Side-chain swaps in a nanobody against a Streptomyces chitin-binding protein

The target is a chitin-binding type-3 domain-containing protein from an unclassified Streptomyces.

Target sequence: MAQSDWDFAKYSVKFAGVTPPTGTPTPTPTPTPTSCKPAWNSSTAYTGGTEVSYEQHNWKAKWWTQNEVPGASTWGPWQDEGAC

Starting nanobody, numbered sequentially along the chain: QVQLVESGGGSVQAGGSLRLSCAASGSDYIIFNEGWFRQAPGKEREGVAALDLIGGSPYYADSVKGRFTVSLDNAKNTVYLQMNSLKPEDTALYYCAAFMRYKYSSSPGGTKWYWGQGTQVTVSA

Structure prediction before any mutation:
Amino acid sequence: MAQSDWDFAKYSVKFAGVTPPTGTPTPTPTPTPTSCKPAWNSSTAYTGGTEVSYEQHNWKAKWWTQNEVPGASTWGPWQDEGAC
Amino acid sequence: QVQLVESGGGSVQAGGSLRLSCAASGSDYIIFNEGWFRQAPGKEREGVAALDLIGGSPYYADSVKGRFTVSLDNAKNTVYLQMNSLKPEDTALYYCAAFMRYKYSSSPGGTKWYWGQGTQVTVSA
Repeated sequence: MAQSDWDFAKYSVKFAGVTPPTGTPTPTPTPTPTSCKPAWNSSTAYTGGTEVSYEQHNWKAKWWTQNEVPGASTWGPWQDEGAC
Repeated sequence: QVQLVESGGGSVQAGGSLRLSCAASGSDYIIFNEGWFRQAPGKEREGVAALDLIGGSPYYADSVKGRFTVSLDNAKNTVYLQMNSLKPEDTALYYCAAFMRYKYSSSPGGTKWYWGQGTQVTVSA
């Protein structure tokens, strides 16, 4: 295996040719749900520990994820944190 | 073509230790996550331990925290799972997996999970 061809993401330009948003700005918290986190977005990249809401639940990322729907699989990147 | 090859599985008595290795082969991919999953008979697959290579924090399932350690040897392109204080409940087929995409792809949906074939870990009482 060629070592130079095995890039770890922390050293690459993320999404070469597409600069990811420098974090979608955290939206101003929605005042209505008291415990719901900002809504999940399919185009936003999330690192482990980040919390979002989706379908009236909060979800916490286990690891880096993008375009993976919360709850689509039990082994997936999103830990269900409960209803919000 | 990407291949993930696990090794280090086997049988051990409760309280024992094993170290799993995952060797990655392939070229021109960017890896975002790499880690270990397991599936016991009659159960759903679950994440055991993983490295978020962007965020830098390891993930551990609650059932393995304090007993298992995931690590990366960058020079060897090898991810390890050190499993200590093993319990019969840890018996499962252990998979190495990585969330990655081809480096030169322009497709936004090109990032996906790649899986090894698994290595069996059996822990006897």

Every binding outcome here is computed from a predicted structure, and nothing is measured.

Trial 1 makes A50I in the binder's CDR2, which is predicted to be advantageous. Both side chains rest on target Trp63, and the larger isoleucine probably covers more of the ring. The pose shifts, and binder Ile30 and Lys103 lose target Ala9 and Asp7, respectively, including a salt bridge. This variant becomes the parent sequence, the base for further swaps.

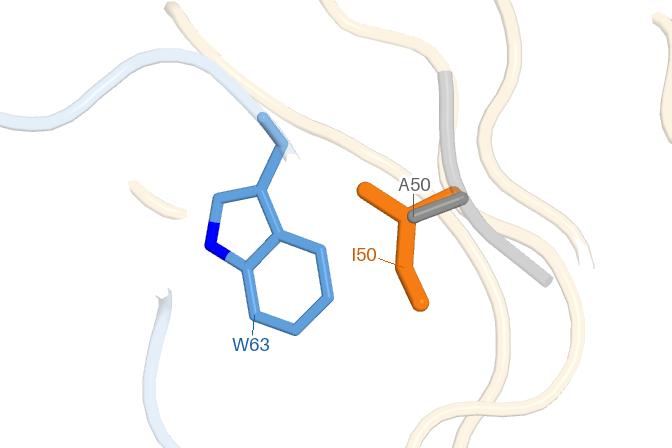
A50I beside target Trp63, with the old side chain gray, the new one orange and the target blue. Each close-up shows one of several predicted models, with close polar atoms joined by dashes; the text goes by what most predictions agree on, which may be fewer bonds.

Trial 2, F32V/I50L/Y59W/W113F, is expected to hurt badly. In the parent sequence these positions cover target Lys62, Trp63, Trp64 and Trp75, and binder Trp113 hydrogen-bonds to target Glu68. The variant cannot be placed reliably. Disturbed aromatic packing is plausible, but no single swap can be blamed.

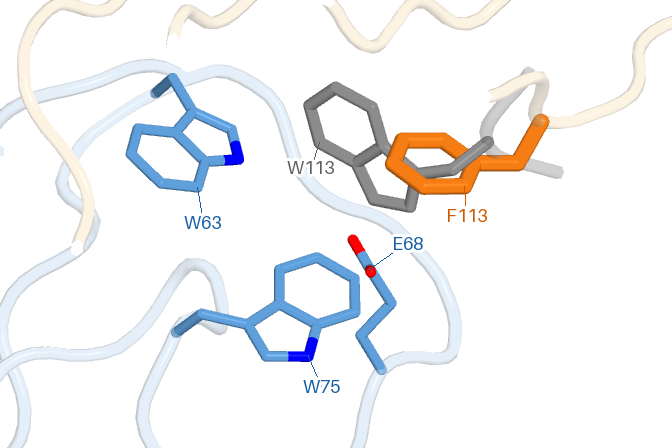
W113F laid onto the earlier pose, with target Trp63, Glu68 and Trp75.

Trial 3 combines N33S/D52F/G55A/Y59F and is predicted to be severely damaging. Binder Asn33 and Asp52 normally hydrogen-bond to the backbone of target Trp64, and Asp52 also to that of target Gly48. Phenylalanine cannot make these bonds and serine may be too short, though no dependable pose is available to check.

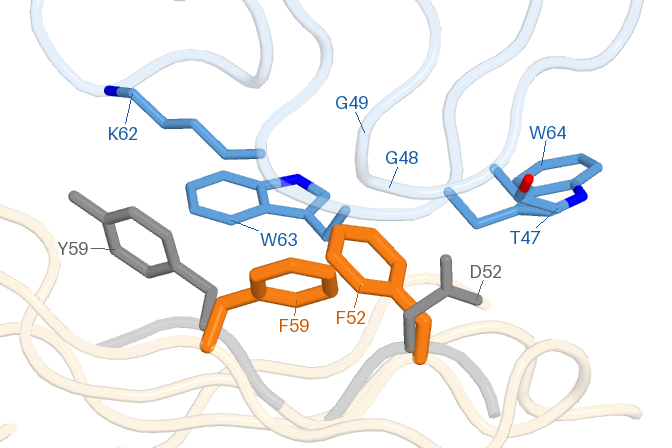
D52F and Y59F laid onto the earlier pose, near target Gly48, Lys62, Trp63 and Trp64.

In trial 4, F99H in CDR3 is expected to help. Phenylalanine lies against target Trp64 and Glu68, whereas histidine, in a shifted pose, keeps only Trp64. A smaller, more polar ring may suit a spot beside an acidic residue, but the contacts alone do not explain the gain. His99 joins Ile50 in the parent sequence.

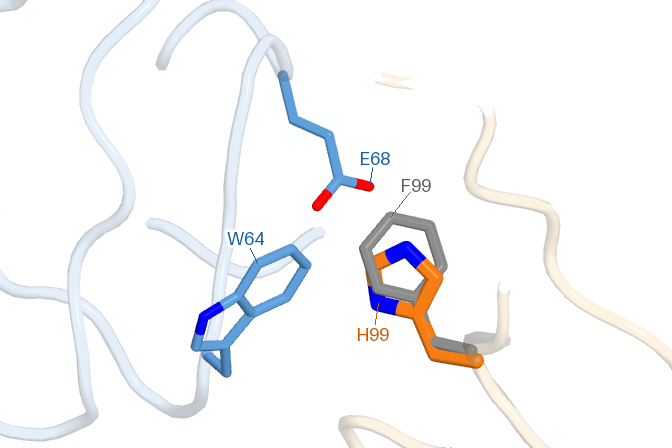
F99H with target Trp64 and Glu68, the old binder laid onto the new pose.

Trial 5 tests I31V/F32H/I50A/I54F, a set predicted to be damaging. Binder position 31 loses target Trp6, position 54 loses target Thr47, and Ala50 only grazes target Trp63, while His32 stays on target Trp64. The shifted pose adds contacts, including a backbone hydrogen bond from binder Ser57 to target Gly48, but these apparently do not repay the lost packing.

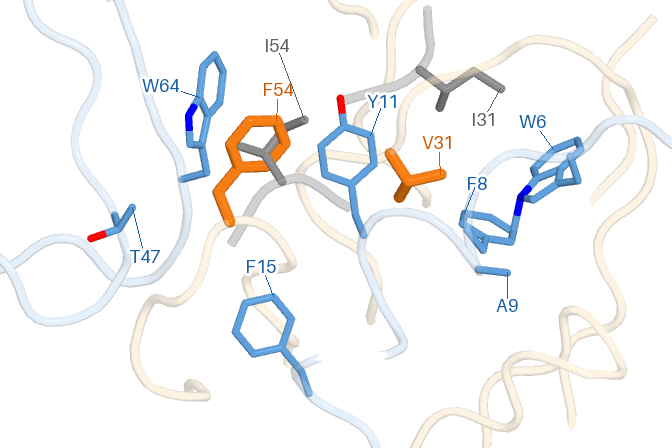
I54F and I31V among target residues including Trp6, Phe8, Thr47 and Trp64.

Trial 6, T111V in CDR3, is predicted to be tolerated, with essentially no change. Valine has much the same shape as threonine and likewise sits against target Trp64. The pose moves and binder Arg45 leaves target Trp75. The parent sequence keeps Thr111.

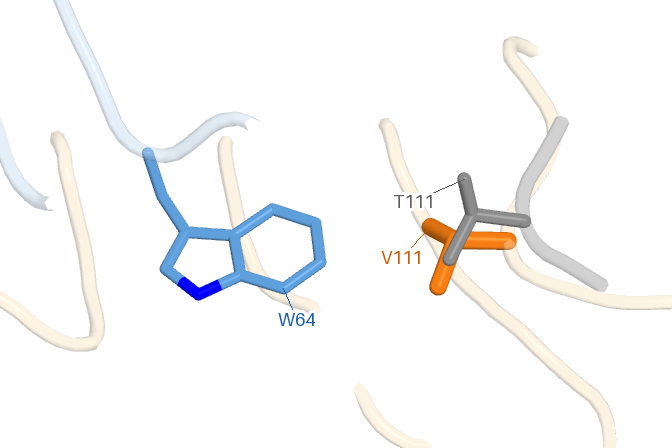
T111V beside target Trp64.

For trial 7 the swaps are F32E/H99N/M100F/T111A, and they are expected to hurt greatly. Binder Glu32 still meets target Trp64, but Asn99 hardly reaches it, Ala111 leaves it, and position 100 loses target Trp6. As the pose shifts, binder Asp52 also loses both hydrogen bonds to the target backbone. Thinning the cover around Trp64 may unsettle the neighboring polar contacts.

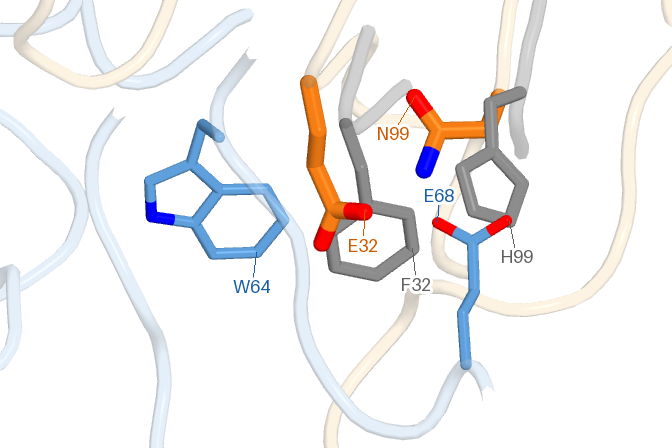
F32E and H99N with target Trp64 and Glu68.

Trial 8 brings G26L/E34Q/P58A/T111V, which together are predicted to be advantageous. In CDR1, position 26 gives up a backbone hydrogen bond to target Trp6, and position 34 a faint contact with target Phe8. Binder position 58 has no consistent target contact before or after, and Val111 stays on target Trp64. The pose shifts, but the contacts do not explain the gain, and T111V alone was neutral. All four swaps enter the parent sequence.

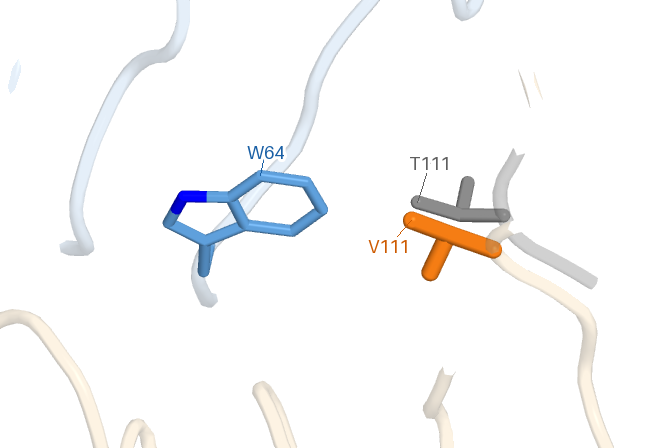
T111V next to target Trp64.

Trial 9, N33D/I50V/I54V/Y59W, is predicted to be strongly damaging. The original residues contact target Thr47, Lys62, Trp63 and Trp64, and the variant has no trustworthy pose. Aspartate at binder position 33 removes a hydrogen-bond donor and both valines trim hydrophobic surface, but their effects cannot be separated here.

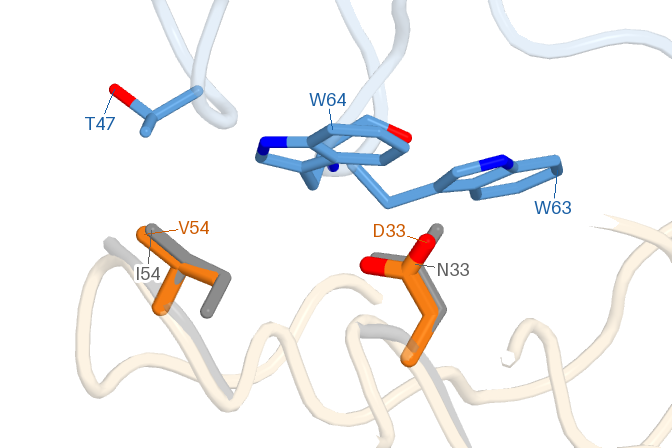
N33D and I54V laid onto the earlier pose, with target Thr47, Trp63 and Trp64.

In trial 10, N33R/G55Q/H99R/W113L is expected to hurt severely. Binder Asn33, His99 and Trp113 normally cover target Trp63, Trp64 and Trp75 between them. Two long, charged arginines may not fit there, and leucine offers less surface than tryptophan. No reliable complex emerges to confirm either idea.

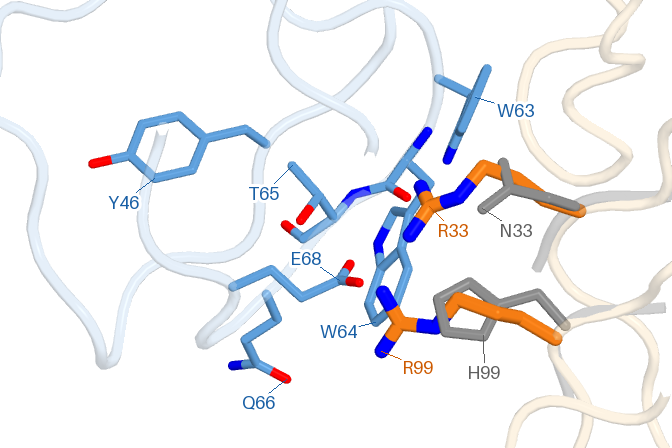
N33R and H99R laid onto the earlier pose, near target Trp63, Trp64 and Glu68.

Trial 11 makes the single CDR2 swap D52N, predicted to be highly damaging. Aspartate lies against target Trp63 and Trp64 and hydrogen-bonds to the backbone of Gly48 and Trp64, whereas asparagine merely brushes Trp64. In the shifted pose binder Asn33 loses its packing on that ring, although binder Trp113 gains a hydrogen bond to target Glu68. Since size hardly changes, the site probably favors the carboxylate, whose two oxygens can both accept hydrogen bonds.

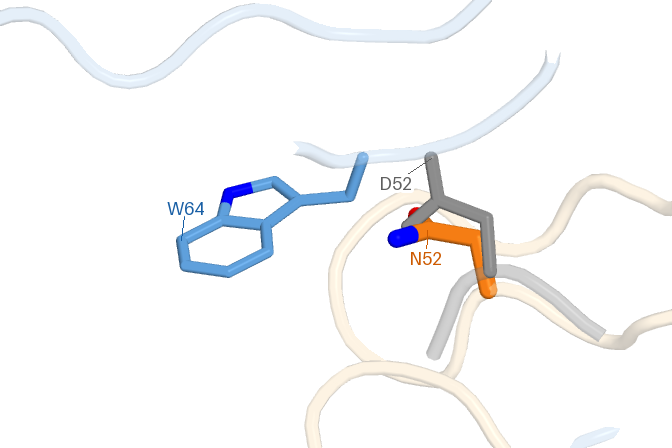
D52N with target Trp64, the old binder laid onto the new pose.

Trial 12 is N33P in CDR1, and it is expected to hurt badly. Asparagine nestles against target Trp63 and Trp64 and bonds to the latter's backbone. Proline has no polar side-chain group and constrains the loop, either of which could explain why no convincing pose is found.

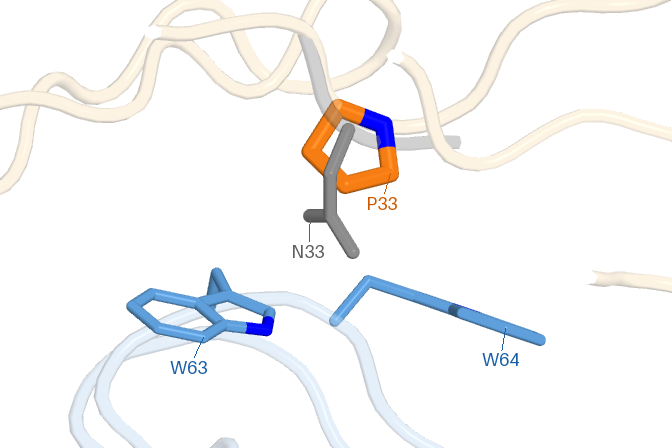
N33P laid onto the earlier pose, with target Trp63 and Trp64.

Trial 13, G55H in CDR2, is predicted to be damaging. Glycine scarcely reaches target Thr47 and histidine sits against it, so added contact is not necessarily a benefit. The loop may prefer the backbone freedom of glycine, though the contacts do not show this.

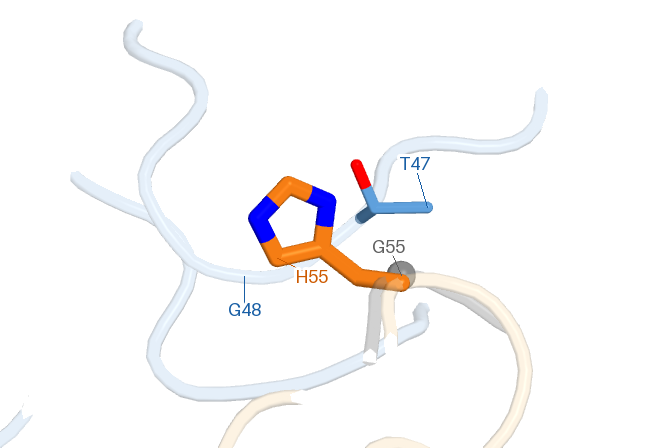
G55H with target Thr47 and Gly48, the old binder laid onto the new pose.

With I50V in trial 14, the prediction is a tolerated swap that leaves binding about level. Valine still rests on target Trp63, suggesting that a branched hydrophobic side chain one carbon smaller is enough. The parent sequence retains Ile50.

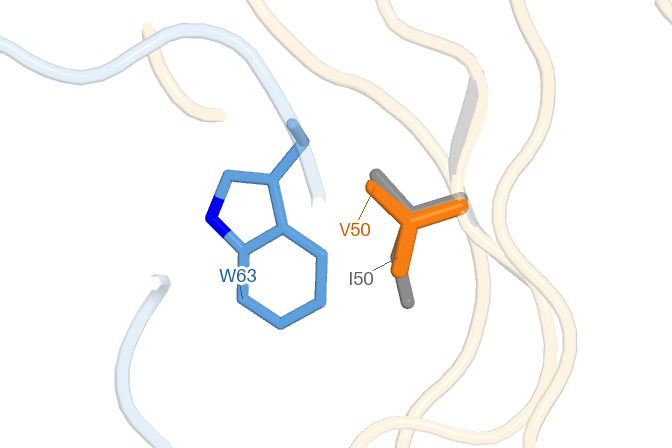
I50V beside target Trp63.

Trial 15 groups N33H/I54E/S57Q/Y59F and is expected to hurt greatly. It replaces the binder's hydrogen-bonding Asn33 and puts a charge where Ile54 meets target Thr47 and Trp64. It also lengthens Ser57 near target Gly48 and removes the hydroxyl of Tyr59. The variant's placement is uncertain, so the cause stays unresolved.

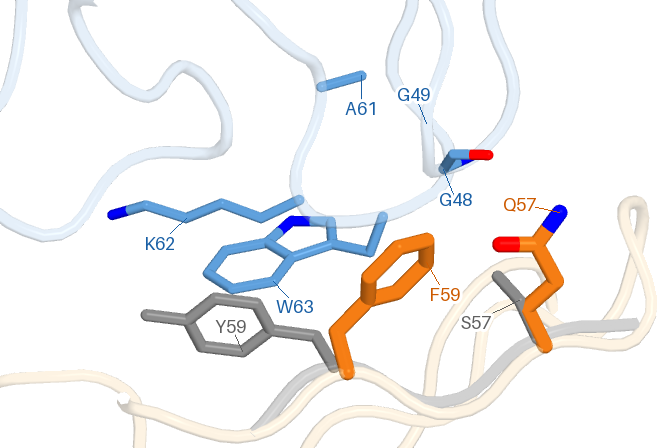
Y59F and S57Q laid onto the earlier pose, near target Gly48, Lys62 and Trp63.

In trial 16, D52L is predicted to be severely damaging. Leucine is branched like aspartate but cannot reproduce its hydrogen bonds to target Gly48 and Trp64. No reliable pose results, consistent with those bonds anchoring CDR2.

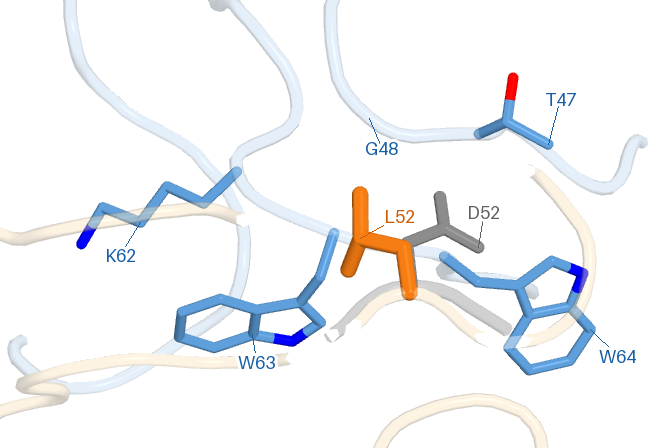
D52L laid onto the earlier pose, near target Gly48, Trp63 and Trp64.

Trial 17 tries I50R, which is expected to hurt heavily. A long, charged side chain replaces the compact one on target Trp63, and the complex cannot be modelled with confidence. As alanine, valine and isoleucine all permit a pose, there may be too little room or water here for arginine.

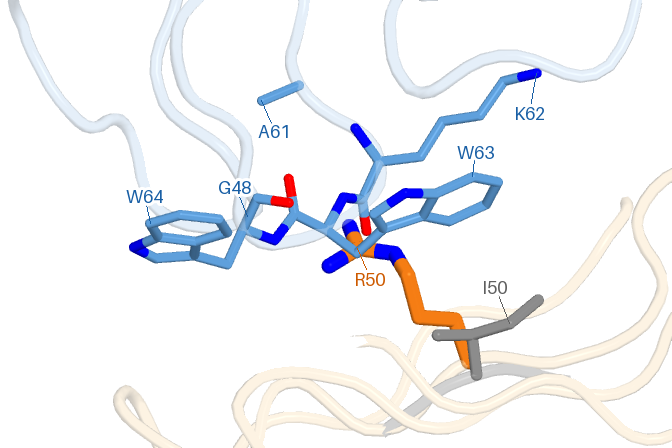
I50R laid onto the earlier pose, near target Lys62, Trp63 and Trp64.

Trial 18, D52A, is predicted to be damaging, though less so than D52N or D52L. Alanine keeps contact with target Trp63 but loses both backbone hydrogen bonds, and binder Asn33 no longer packs against target Trp64. A small residue may simply leave a gap, while a larger one with mismatched chemistry may force the interface to rearrange.

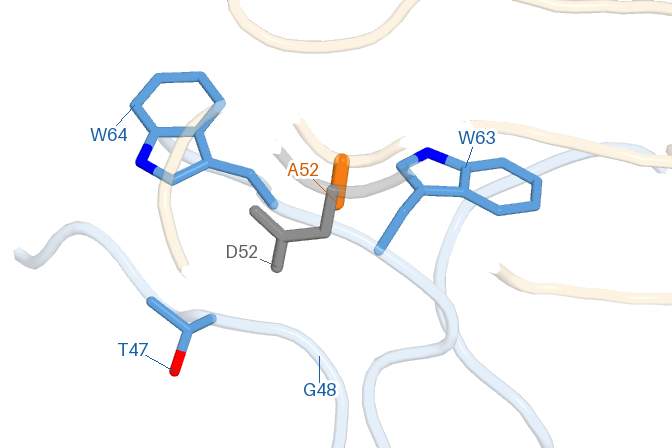
D52A with target Thr47, Gly48, Trp63 and Trp64.

The best design is the parent sequence from trial 8, carrying G26L/E34Q/A50I/P58A/F99H/T111V. It is predicted to bind far better than the starting nanobody, and its interface is modelled with confidence.

Final sequence: QVQLVESGGGSVQAGGSLRLSCAASLSDYIIFNQGWFRQAPGKEREGVAILDLIGGSAYYADSVKGRFTVSLDNAKNTVYLQMNSLKPEDTALYYCAAHMRYKYSSSPGGVKWYWGQGTQVTVSA

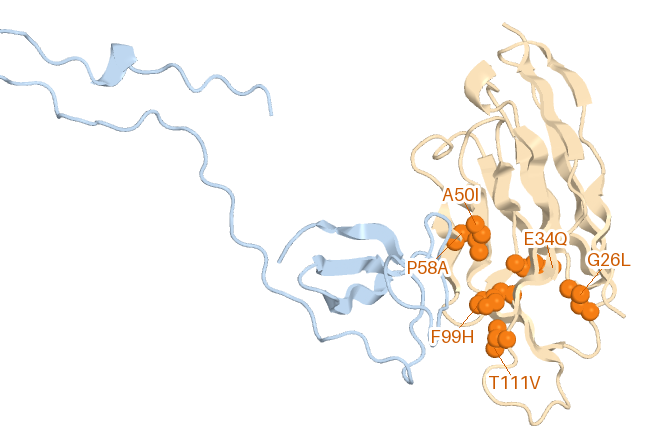
The final complex, with the target pale blue, the binder pale orange and the side chains that differ from the start as orange spheres.

The predictions favor a binder that surrounds the target's loop tryptophans, Trp63, Trp64 and Trp75, while hydrogen-bonding to the nearby backbone. Binder Asp52 is the clearest requirement, since asparagine, leucine and alanine all fall short. Binder Asn33 supplies another backbone bond and appears worth keeping, although only proline was tested there alone. Against target Trp63, position 50 does best with isoleucine or valine. Against target Trp64, position 99 prefers histidine to phenylalanine, and position 111 accepts threonine or valine.

Binder Phe32, Ile54, Tyr59 and Trp113 add aromatic and hydrophobic cover, but they were changed only in groups, so their individual needs are less certain. From the framework, Phe37 and Trp115 contact target Trp75 and Glu44 hydrogen-bonds to target Thr74, all untested. The predictions argue against losing the carboxylate at binder position 52, placing arginine at 50, proline at 33 or histidine at 55, and replacing several tryptophan-facing residues at once.